A binder for this site on an XRE family transcriptional regulator faced a problem of mixed chemistry. Nonpolar proline, leucine and tryptophan side chains lay beside charged arginine and glutamate, and much of the surface was loop, whose backbone groups give up their hydrogen bonds to water when covered.

The target sequence was: MTLSEFFKSATPDERHRLAAACETSSEYLRHCVAKRRKPSPELARKLCAAEPRFTLAELRPDLWAYNSPNEASS

The starting design, a 73-residue minibinder, was: SNPALMAAIQYYRNYRKWRRENSGSGPYTKDDVAILSEILEQLTEIEKKVTSPEDKRIIRRLKRRIERILAQQ

Backbone model:
């Protein structure tokens, strides 16, 4: 699940709870979605800890899109 | 090659690219430490499972490199 996908279905209360768990604001998270800003490595980890449907690979593919078995077999 | 080892190597390569693009010659931050420590943890787990001497050598060499980087801060 991406942060954008979360925001499509999440209530304001769910967004606020996620932001609080990540020690940030729902406004900052919304800004990441609206501006296509990648969360920092630290924030990405906090997001995944607070909402298990997030994956590091989907939040920051530049760092964590490395778990493809097809690529690993070469 | 062991698929988990290939994934850990790719994670290290992605980290190096990320660092060049975001920090360049800047100081190491807690993001650097957290990523490098996770790679060390993954390599340690893989080392317990692999039997190939070549894979063991690759793991040890990469772990030593990362430990050196972490020691420089």
């Amino acid at each position: 699940m991406t942060l954008s996908e979360f925001f499509k279905s999440a209530t304001p209360d769910e967004r606020h709870r996620l932001a609080a768990a990540c020690e940030t604001s729902s406004e900052y998270l919304r800004h990441c979605v609206a501006k296509r800003r990648k969360p920092s490595p630290e924030l990405a980890r906090k997001l995944c800890a607070a909402e298990p449907r997030f994956t590091l690979a989907e939040l920051r593919p530049d760092l964590w899109a490395y778990n493809s078995p097809n690529e690993a077999s070469s | 090659s062991n698929p988990a080892l290939m994934a850990a190597i790719q994670y290290y390569r992605n980290y190096r690219k990320w660092r060049r693009e975001n920090s360049g010659s800047g100081p190491y931050t807690k993001d650097d430490v957290a990523i490098l420590s996770e790679i060390l943890e993954q390599l340690t787990e893989i080392e317990k499972k692999v039997t190939s001497p070549e894979d063991k050598r690759i793991i040890r060499r990469l772990k030593r490199r990362i430990e050196r980087i972490l020691a420089q801060q």

All structures and outcomes described here came from computational prediction and assessment of the interface, not from measurement.

On the binder's first helix, A7 and Q10 rested on target Y66, Y11 and N14 made hydrogen bonds, and W18 covered target P41 and L63. On its second helix, D31 and I35 also met target P41, while K30 and E38 formed salt bridges with target E42 and R45, respectively. Each variant was built from, and compared with, the best design so far.

The predicted effect of P3→V/N14→Y was to reduce binding. Binder P3 had made no lasting contact, whereas N14 had touched target L63 and hydrogen-bonded to its backbone. The bulky tyrosine was therefore the likelier cause, but the replacements were not separated and the variant could not be placed reliably on the target.

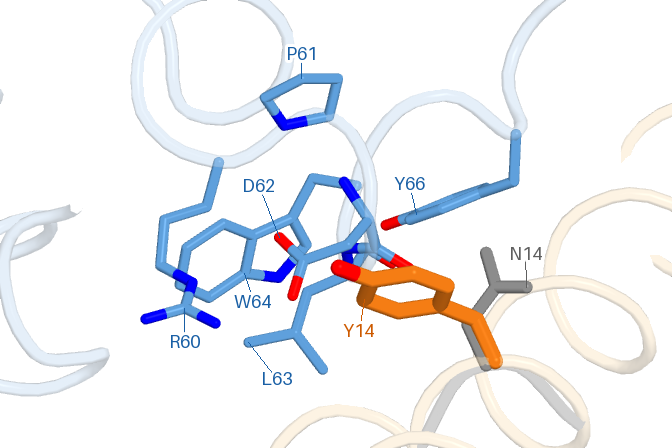
N14→Y is overlaid on the earlier pose near target D62, L63 and W64, with the old side chain gray, the new one orange and target residues blue. Throughout, dashed lines are the polar contacts of just the one model drawn; the discussion ignores those that don't recur across predictions.

The N14→F/D31→E variant was predicted to bind less strongly. Phenylalanine removed the amide at binder position 14, and glutamate lengthened a side chain that had touched target P41 and hydrogen-bonded to the E42 backbone. No dependable binding geometry emerged, and either replacement could have been responsible.

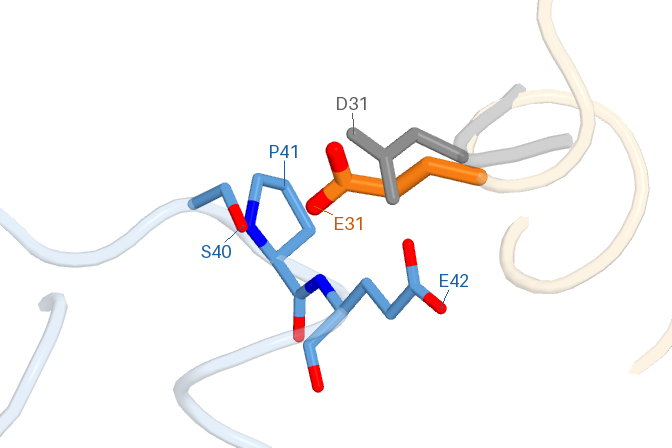
D31→E is overlaid on the earlier pose beside target S40, P41 and E42.

Predicted affinity for I9→L/Y11→N went up, and both replacements were kept. Binder Y11 had hydrogen-bonded to target R45 and W64; the shorter asparagine still touched W64 but bonded to the A65 backbone. The binder shifted, bringing its A34, I35 and E38 against target E42, W64 and R45, respectively, and drawing Q10 off target Y66. Position 9 had no stable contact before or after, making position 11 the more plausible, though unproven, source of the gain.

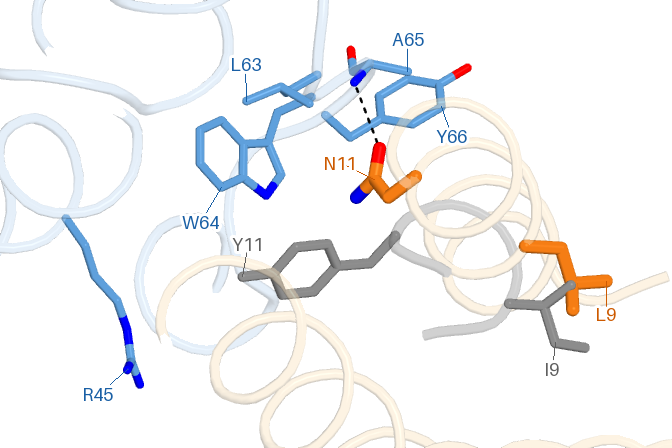
I9→L/Y11→N is shown with target R45, W64 and A65.

D31→N appeared highly detrimental to predicted binding, and the model gave no convincing complex. Removing a negative charge near target E42 might have seemed helpful, since the shape hardly changed. A carboxylate is a stronger hydrogen-bond acceptor than an amide, however, and the bond to the E42 backbone may have outweighed the repulsion.

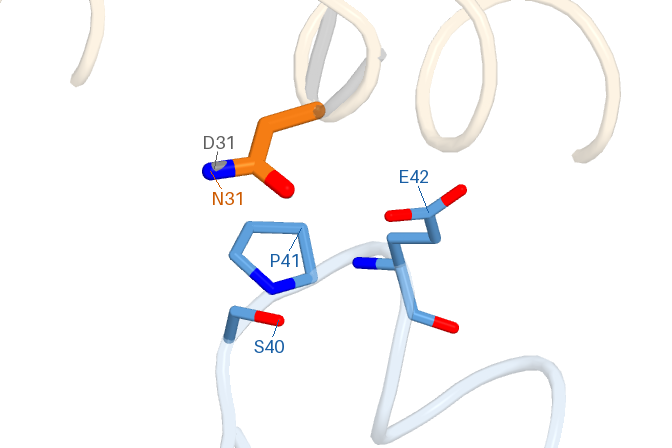
D31→N is overlaid on the earlier pose near target S40, P41 and E42.

The binder next received A7→V, and the computed outcome was an improvement that was carried forward. Alanine had touched target Y66, whereas valine lay against A65 and N67. Its branched side chain presumably filled the space beside this loop more fully.

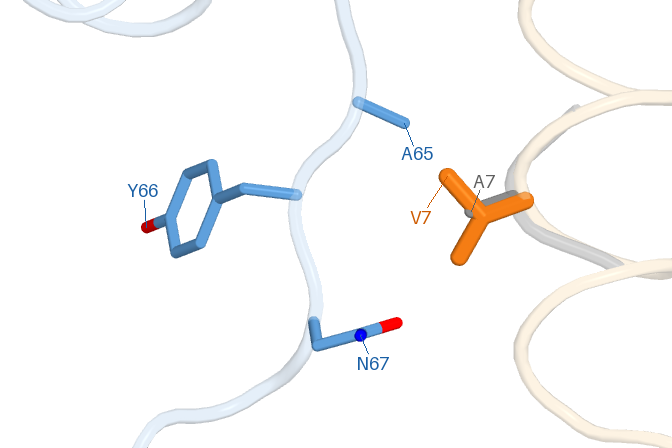
A7→V is shown beside target A65, Y66 and N67.

The binder bearing E38→F outperformed the best design so far in the predictions and replaced it. The salt bridge to target R45 was lost, but the ring lay against R45, L56 and W64, and binder S37 and the A34 backbone now hydrogen-bonded to R45. This largely nonpolar patch apparently suited a ring better than a carboxylate, especially as the arginine found other polar partners.

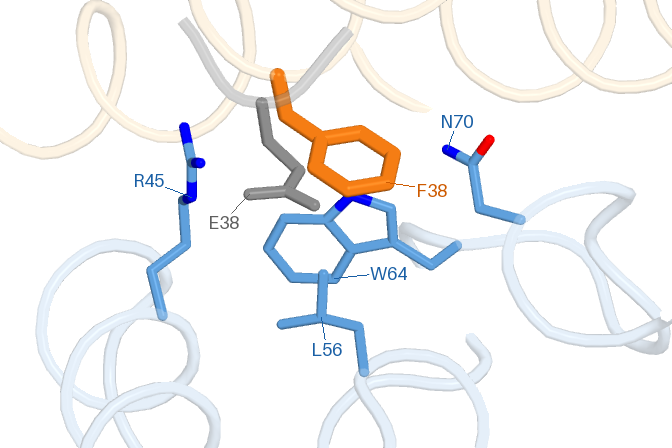
E38→F is shown among target R45, L56 and W64.

The modelled effect of D31→I/S37→E was to reduce binding sharply, with no trustworthy placement of the binder. Isoleucine could not reproduce the aspartate's hydrogen bond to the target E42 backbone, and glutamate replaced the serine that had bonded to target R45. Their separate costs remained unknown.

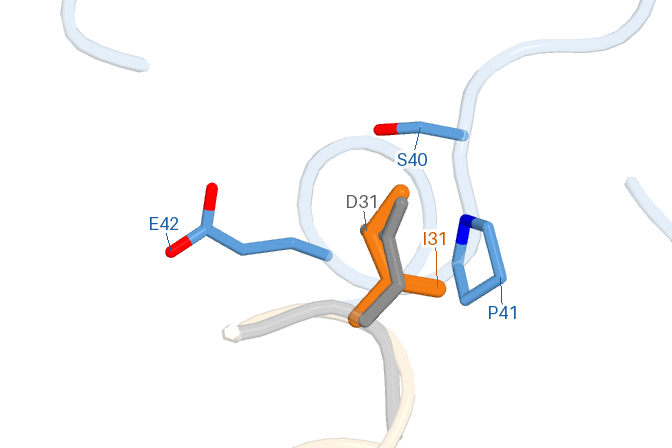
D31→I is overlaid on the earlier pose next to target S40, P41 and E42.

The N11→Y/F38→Y variant was expected to bind about as strongly as the best design so far, and was not adopted. Binder Y38 kept the contacts of phenylalanine. Y11 touched target W64 without the bond to the A65 backbone, while binder V7 and Q10 gained contact with target Y66. Asparagine was thus not indispensable in this setting.

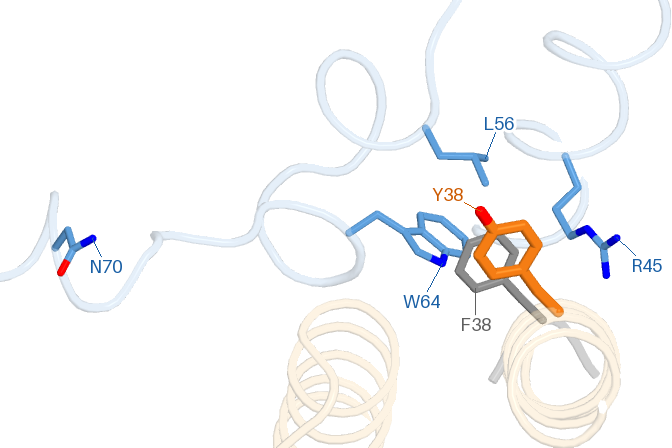
F38→Y is shown with target R45, L56, W64 and N70.

Predicted affinity for I35→Y went down steeply. Like isoleucine, tyrosine touched target P41, L63 and W64, and it even added a hydrogen bond to the L63 backbone, although binder N14 lost contact with target D62. The contacts did not explain so large a decline; the ring may have been too bulky for the space.

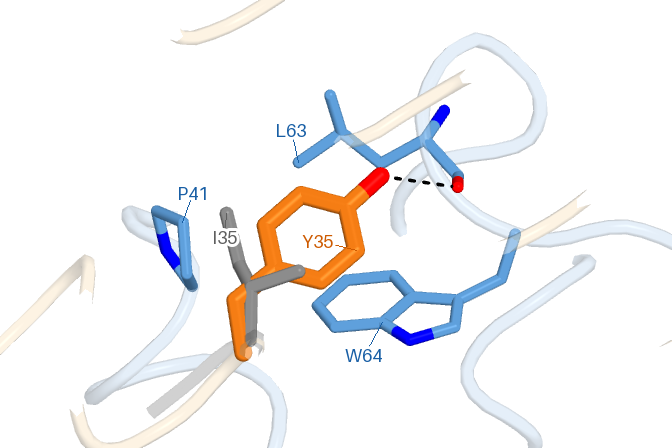
I35→Y is shown among target P41, L63 and W64.

A4→L appeared inconsequential for predicted binding and was not kept. Neither side chain engaged the target consistently, so the added nonpolar surface presumably had nothing to cover.

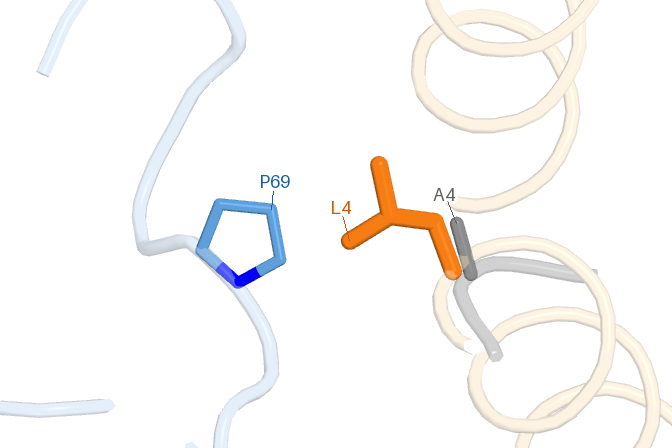
A4→L is shown with target P69.

Another replacement, M6→R, brought essentially no change in computed binding, and methionine stayed. Neither residue held a contact with the target, so the new charge had no steady partner there.

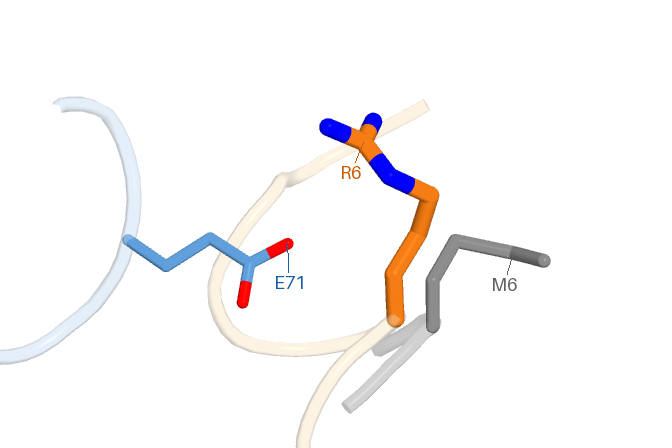
M6→R is shown with target E71.

The binder bearing F38→Y alone was predicted to perform like the best design so far. Both rings lay against target R45, L56 and W64, suggesting that the hydroxyl was tolerated but added little. Phenylalanine was retained.

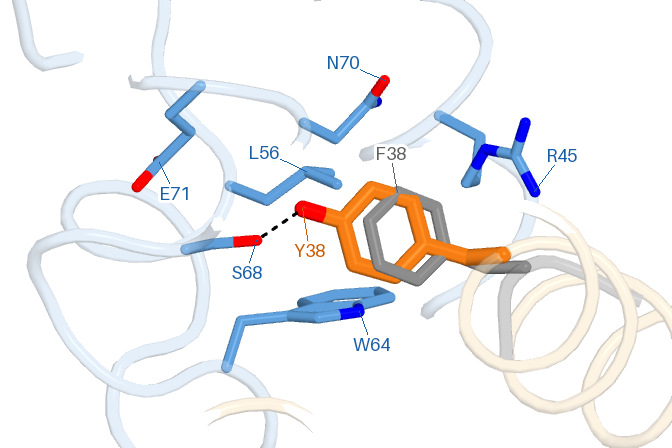
F38→Y is shown with target R45, L56, W64 and E71.

The expected effect of D31→A/F38→V was to reduce binding greatly. Alanine still touched target P41 but lost the bond to the E42 backbone. Valine reached the same target residues as phenylalanine, with less surface to offer, and binder A34 and S37 lost their hydrogen bonds to target R45. Both replacements may have contributed.

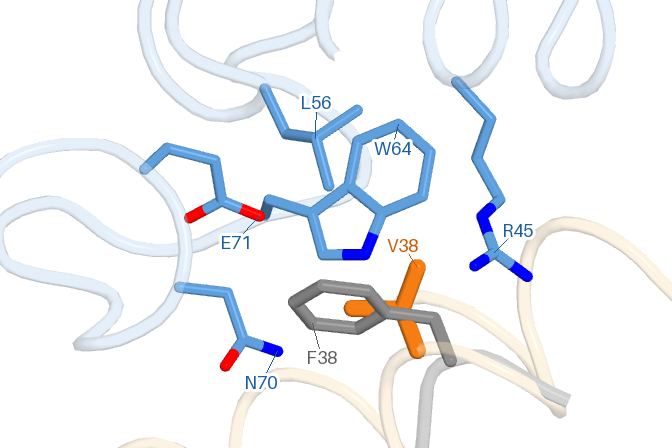
F38→V is shown among target R45, L56 and W64.

The A34→N variant was predicted to bind about as strongly, and alanine stayed. Asparagine preserved the backbone hydrogen bond to target R45 and added a side-chain bond to it. Meanwhile, binder N14 lost its bond to target L63 and W18 left target P41, so gains and losses may have cancelled.

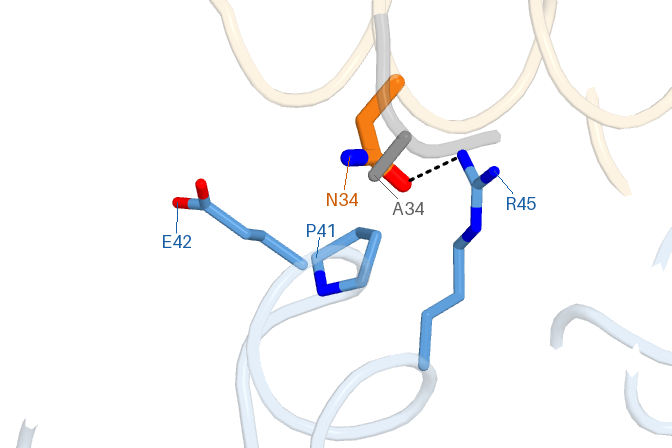
A34→N is shown beside target P41, E42 and R45.

Predicted affinity for E41→R/Q42→M went up, and both were carried forward. Binder E41 had formed a salt bridge with target R45. Arginine placed a like charge near that residue but reached target E71, lying against it, forming a salt bridge and hydrogen-bonding to its backbone. Binder M42 touched target P69, where glutamine had lacked a stable contact, and binder F38 and I39 gained target N70 and W64, respectively. The wider hold on the loop seemed to outweigh any repulsion.

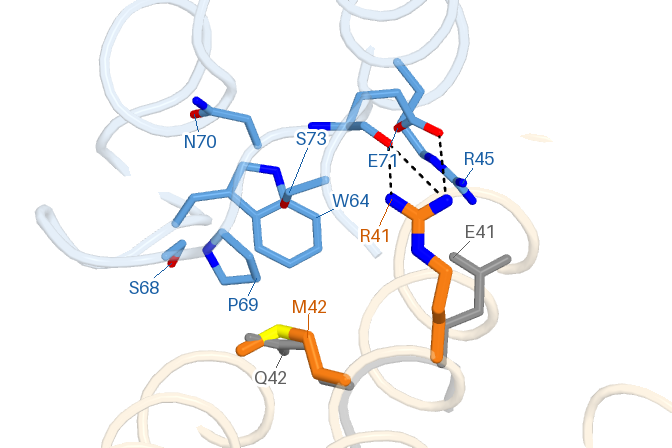
E41→R/Q42→M is shown with target R45, P69, N70 and E71.

A34→L/F38→M appeared highly detrimental to modelled binding. Methionine kept target L56, W64 and E71 but lacked the ring's contacts with R45, P69 and N70. Leucine touched target P41, E42 and R45, yet the hydrogen bonds from binder positions 34 and 37 to R45 disappeared. Crowding by leucine, loss of the ring, or both could have been the cause.

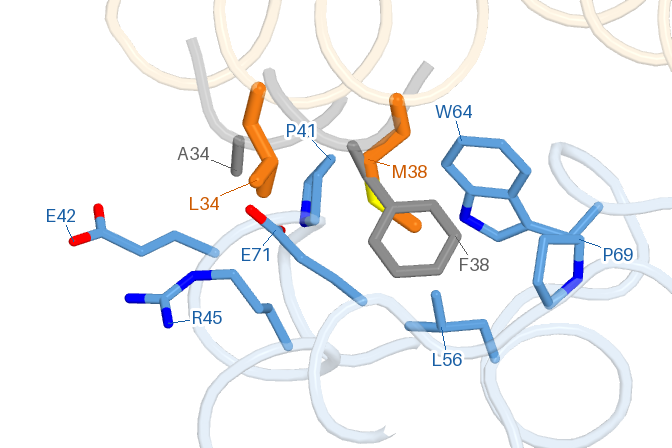
A34→L/F38→M is shown with target P41, E42, R45, L56 and W64.

The binder then received M42→Q, and the computed outcome was essentially unchanged, so methionine remained. Glutamine now touched target P69 as methionine had. This reversion pointed to binder R41 as the main source of the earlier joint gain.

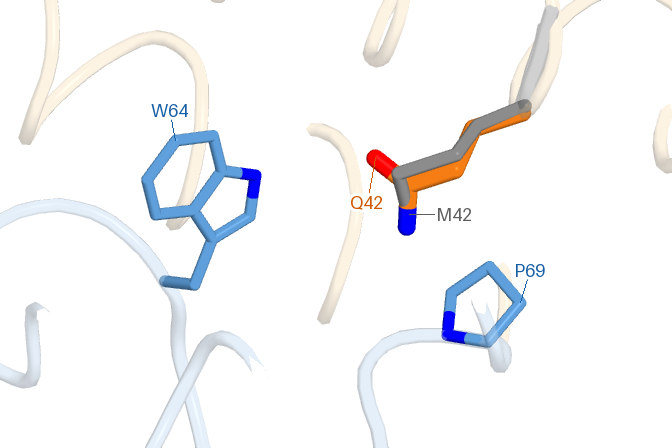
M42→Q is shown beside target W64 and P69.

The binder bearing N11→V fell far short of the best design so far in the predictions. Valine still touched target W64 but could not make asparagine's hydrogen bonds to S68 and the A65 backbone, and binder F38 lost target P69 and N70. Tyrosine had been tolerated here earlier, so valine perhaps suffered from offering neither a polar group nor a broad ring.

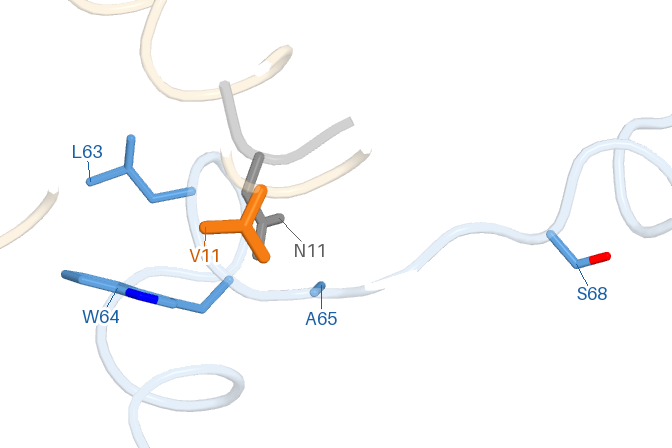
N11→V is shown with target W64, A65 and S68.

The predicted effect of V7→A/I35→V was to reduce binding severely. Binder V7 had rested on target N67 and S68, whereas alanine only grazed A65, and shortening I35 removed its contact with target L63. Hydrogen bonds from binder N11, N14 and A34 were also lost. The smaller side chains may have loosened the whole interface, though neither could be blamed alone.

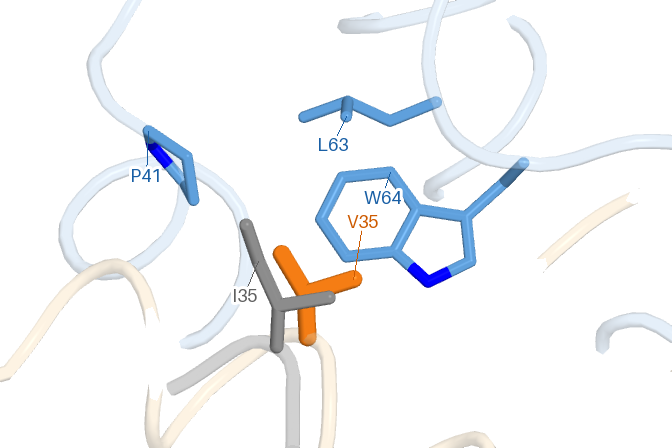
I35→V is shown among target P41, L63 and W64.

The best design overall carried A7→V/I9→L/Y11→N/E38→F/E41→R/Q42→M. It was predicted to bind far better than the starting design, with a confidently modelled interface.

Its sequence was: SNPALMVALQNYRNYRKWRRENSGSGPYTKDDVAILSFILRMLTEIEKKVTSPEDKRIIRRLKRRIERILAQQ

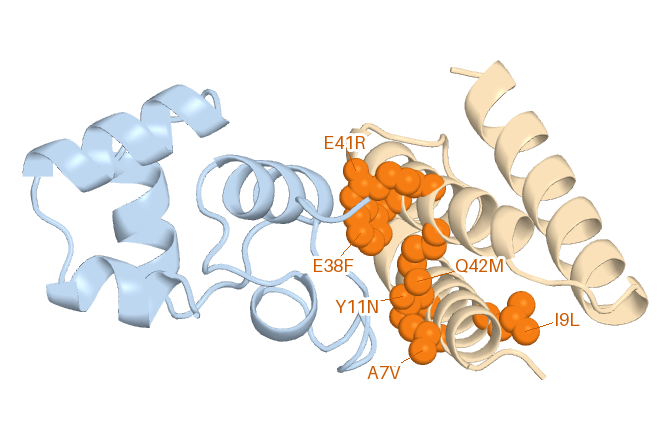
The final complex is shown with the target pale blue, the binder pale orange and the side chains that differ from the start as orange spheres.

Against this target, the predictions favored closely fitted nonpolar side chains bordered by specific polar partners. Binder position 38 did best with an aromatic ring, phenylalanine or tyrosine, against target R45, L56 and W64. Isoleucine at 35 suited target P41, L63 and W64, and valine at 7 suited the target loop. The favored polar residues were aspartate at 31 for the target E42 backbone, arginine at 41 for target E71, and asparagine at 11 for target A65 and S68, although tyrosine could serve there in an earlier design. Binder N14, W18 and S37 also lined the interface but were never varied alone.

The clearest things to avoid were an amide in place of the carboxylate at 31, tyrosine at 35 and valine at 11. Rings at 14, leucine at 34, aliphatic residues at 38 and smaller residues at 7 and 35 were disfavored as parts of paired replacements. The replacements tried at positions 4, 6 and 42 made little predicted difference.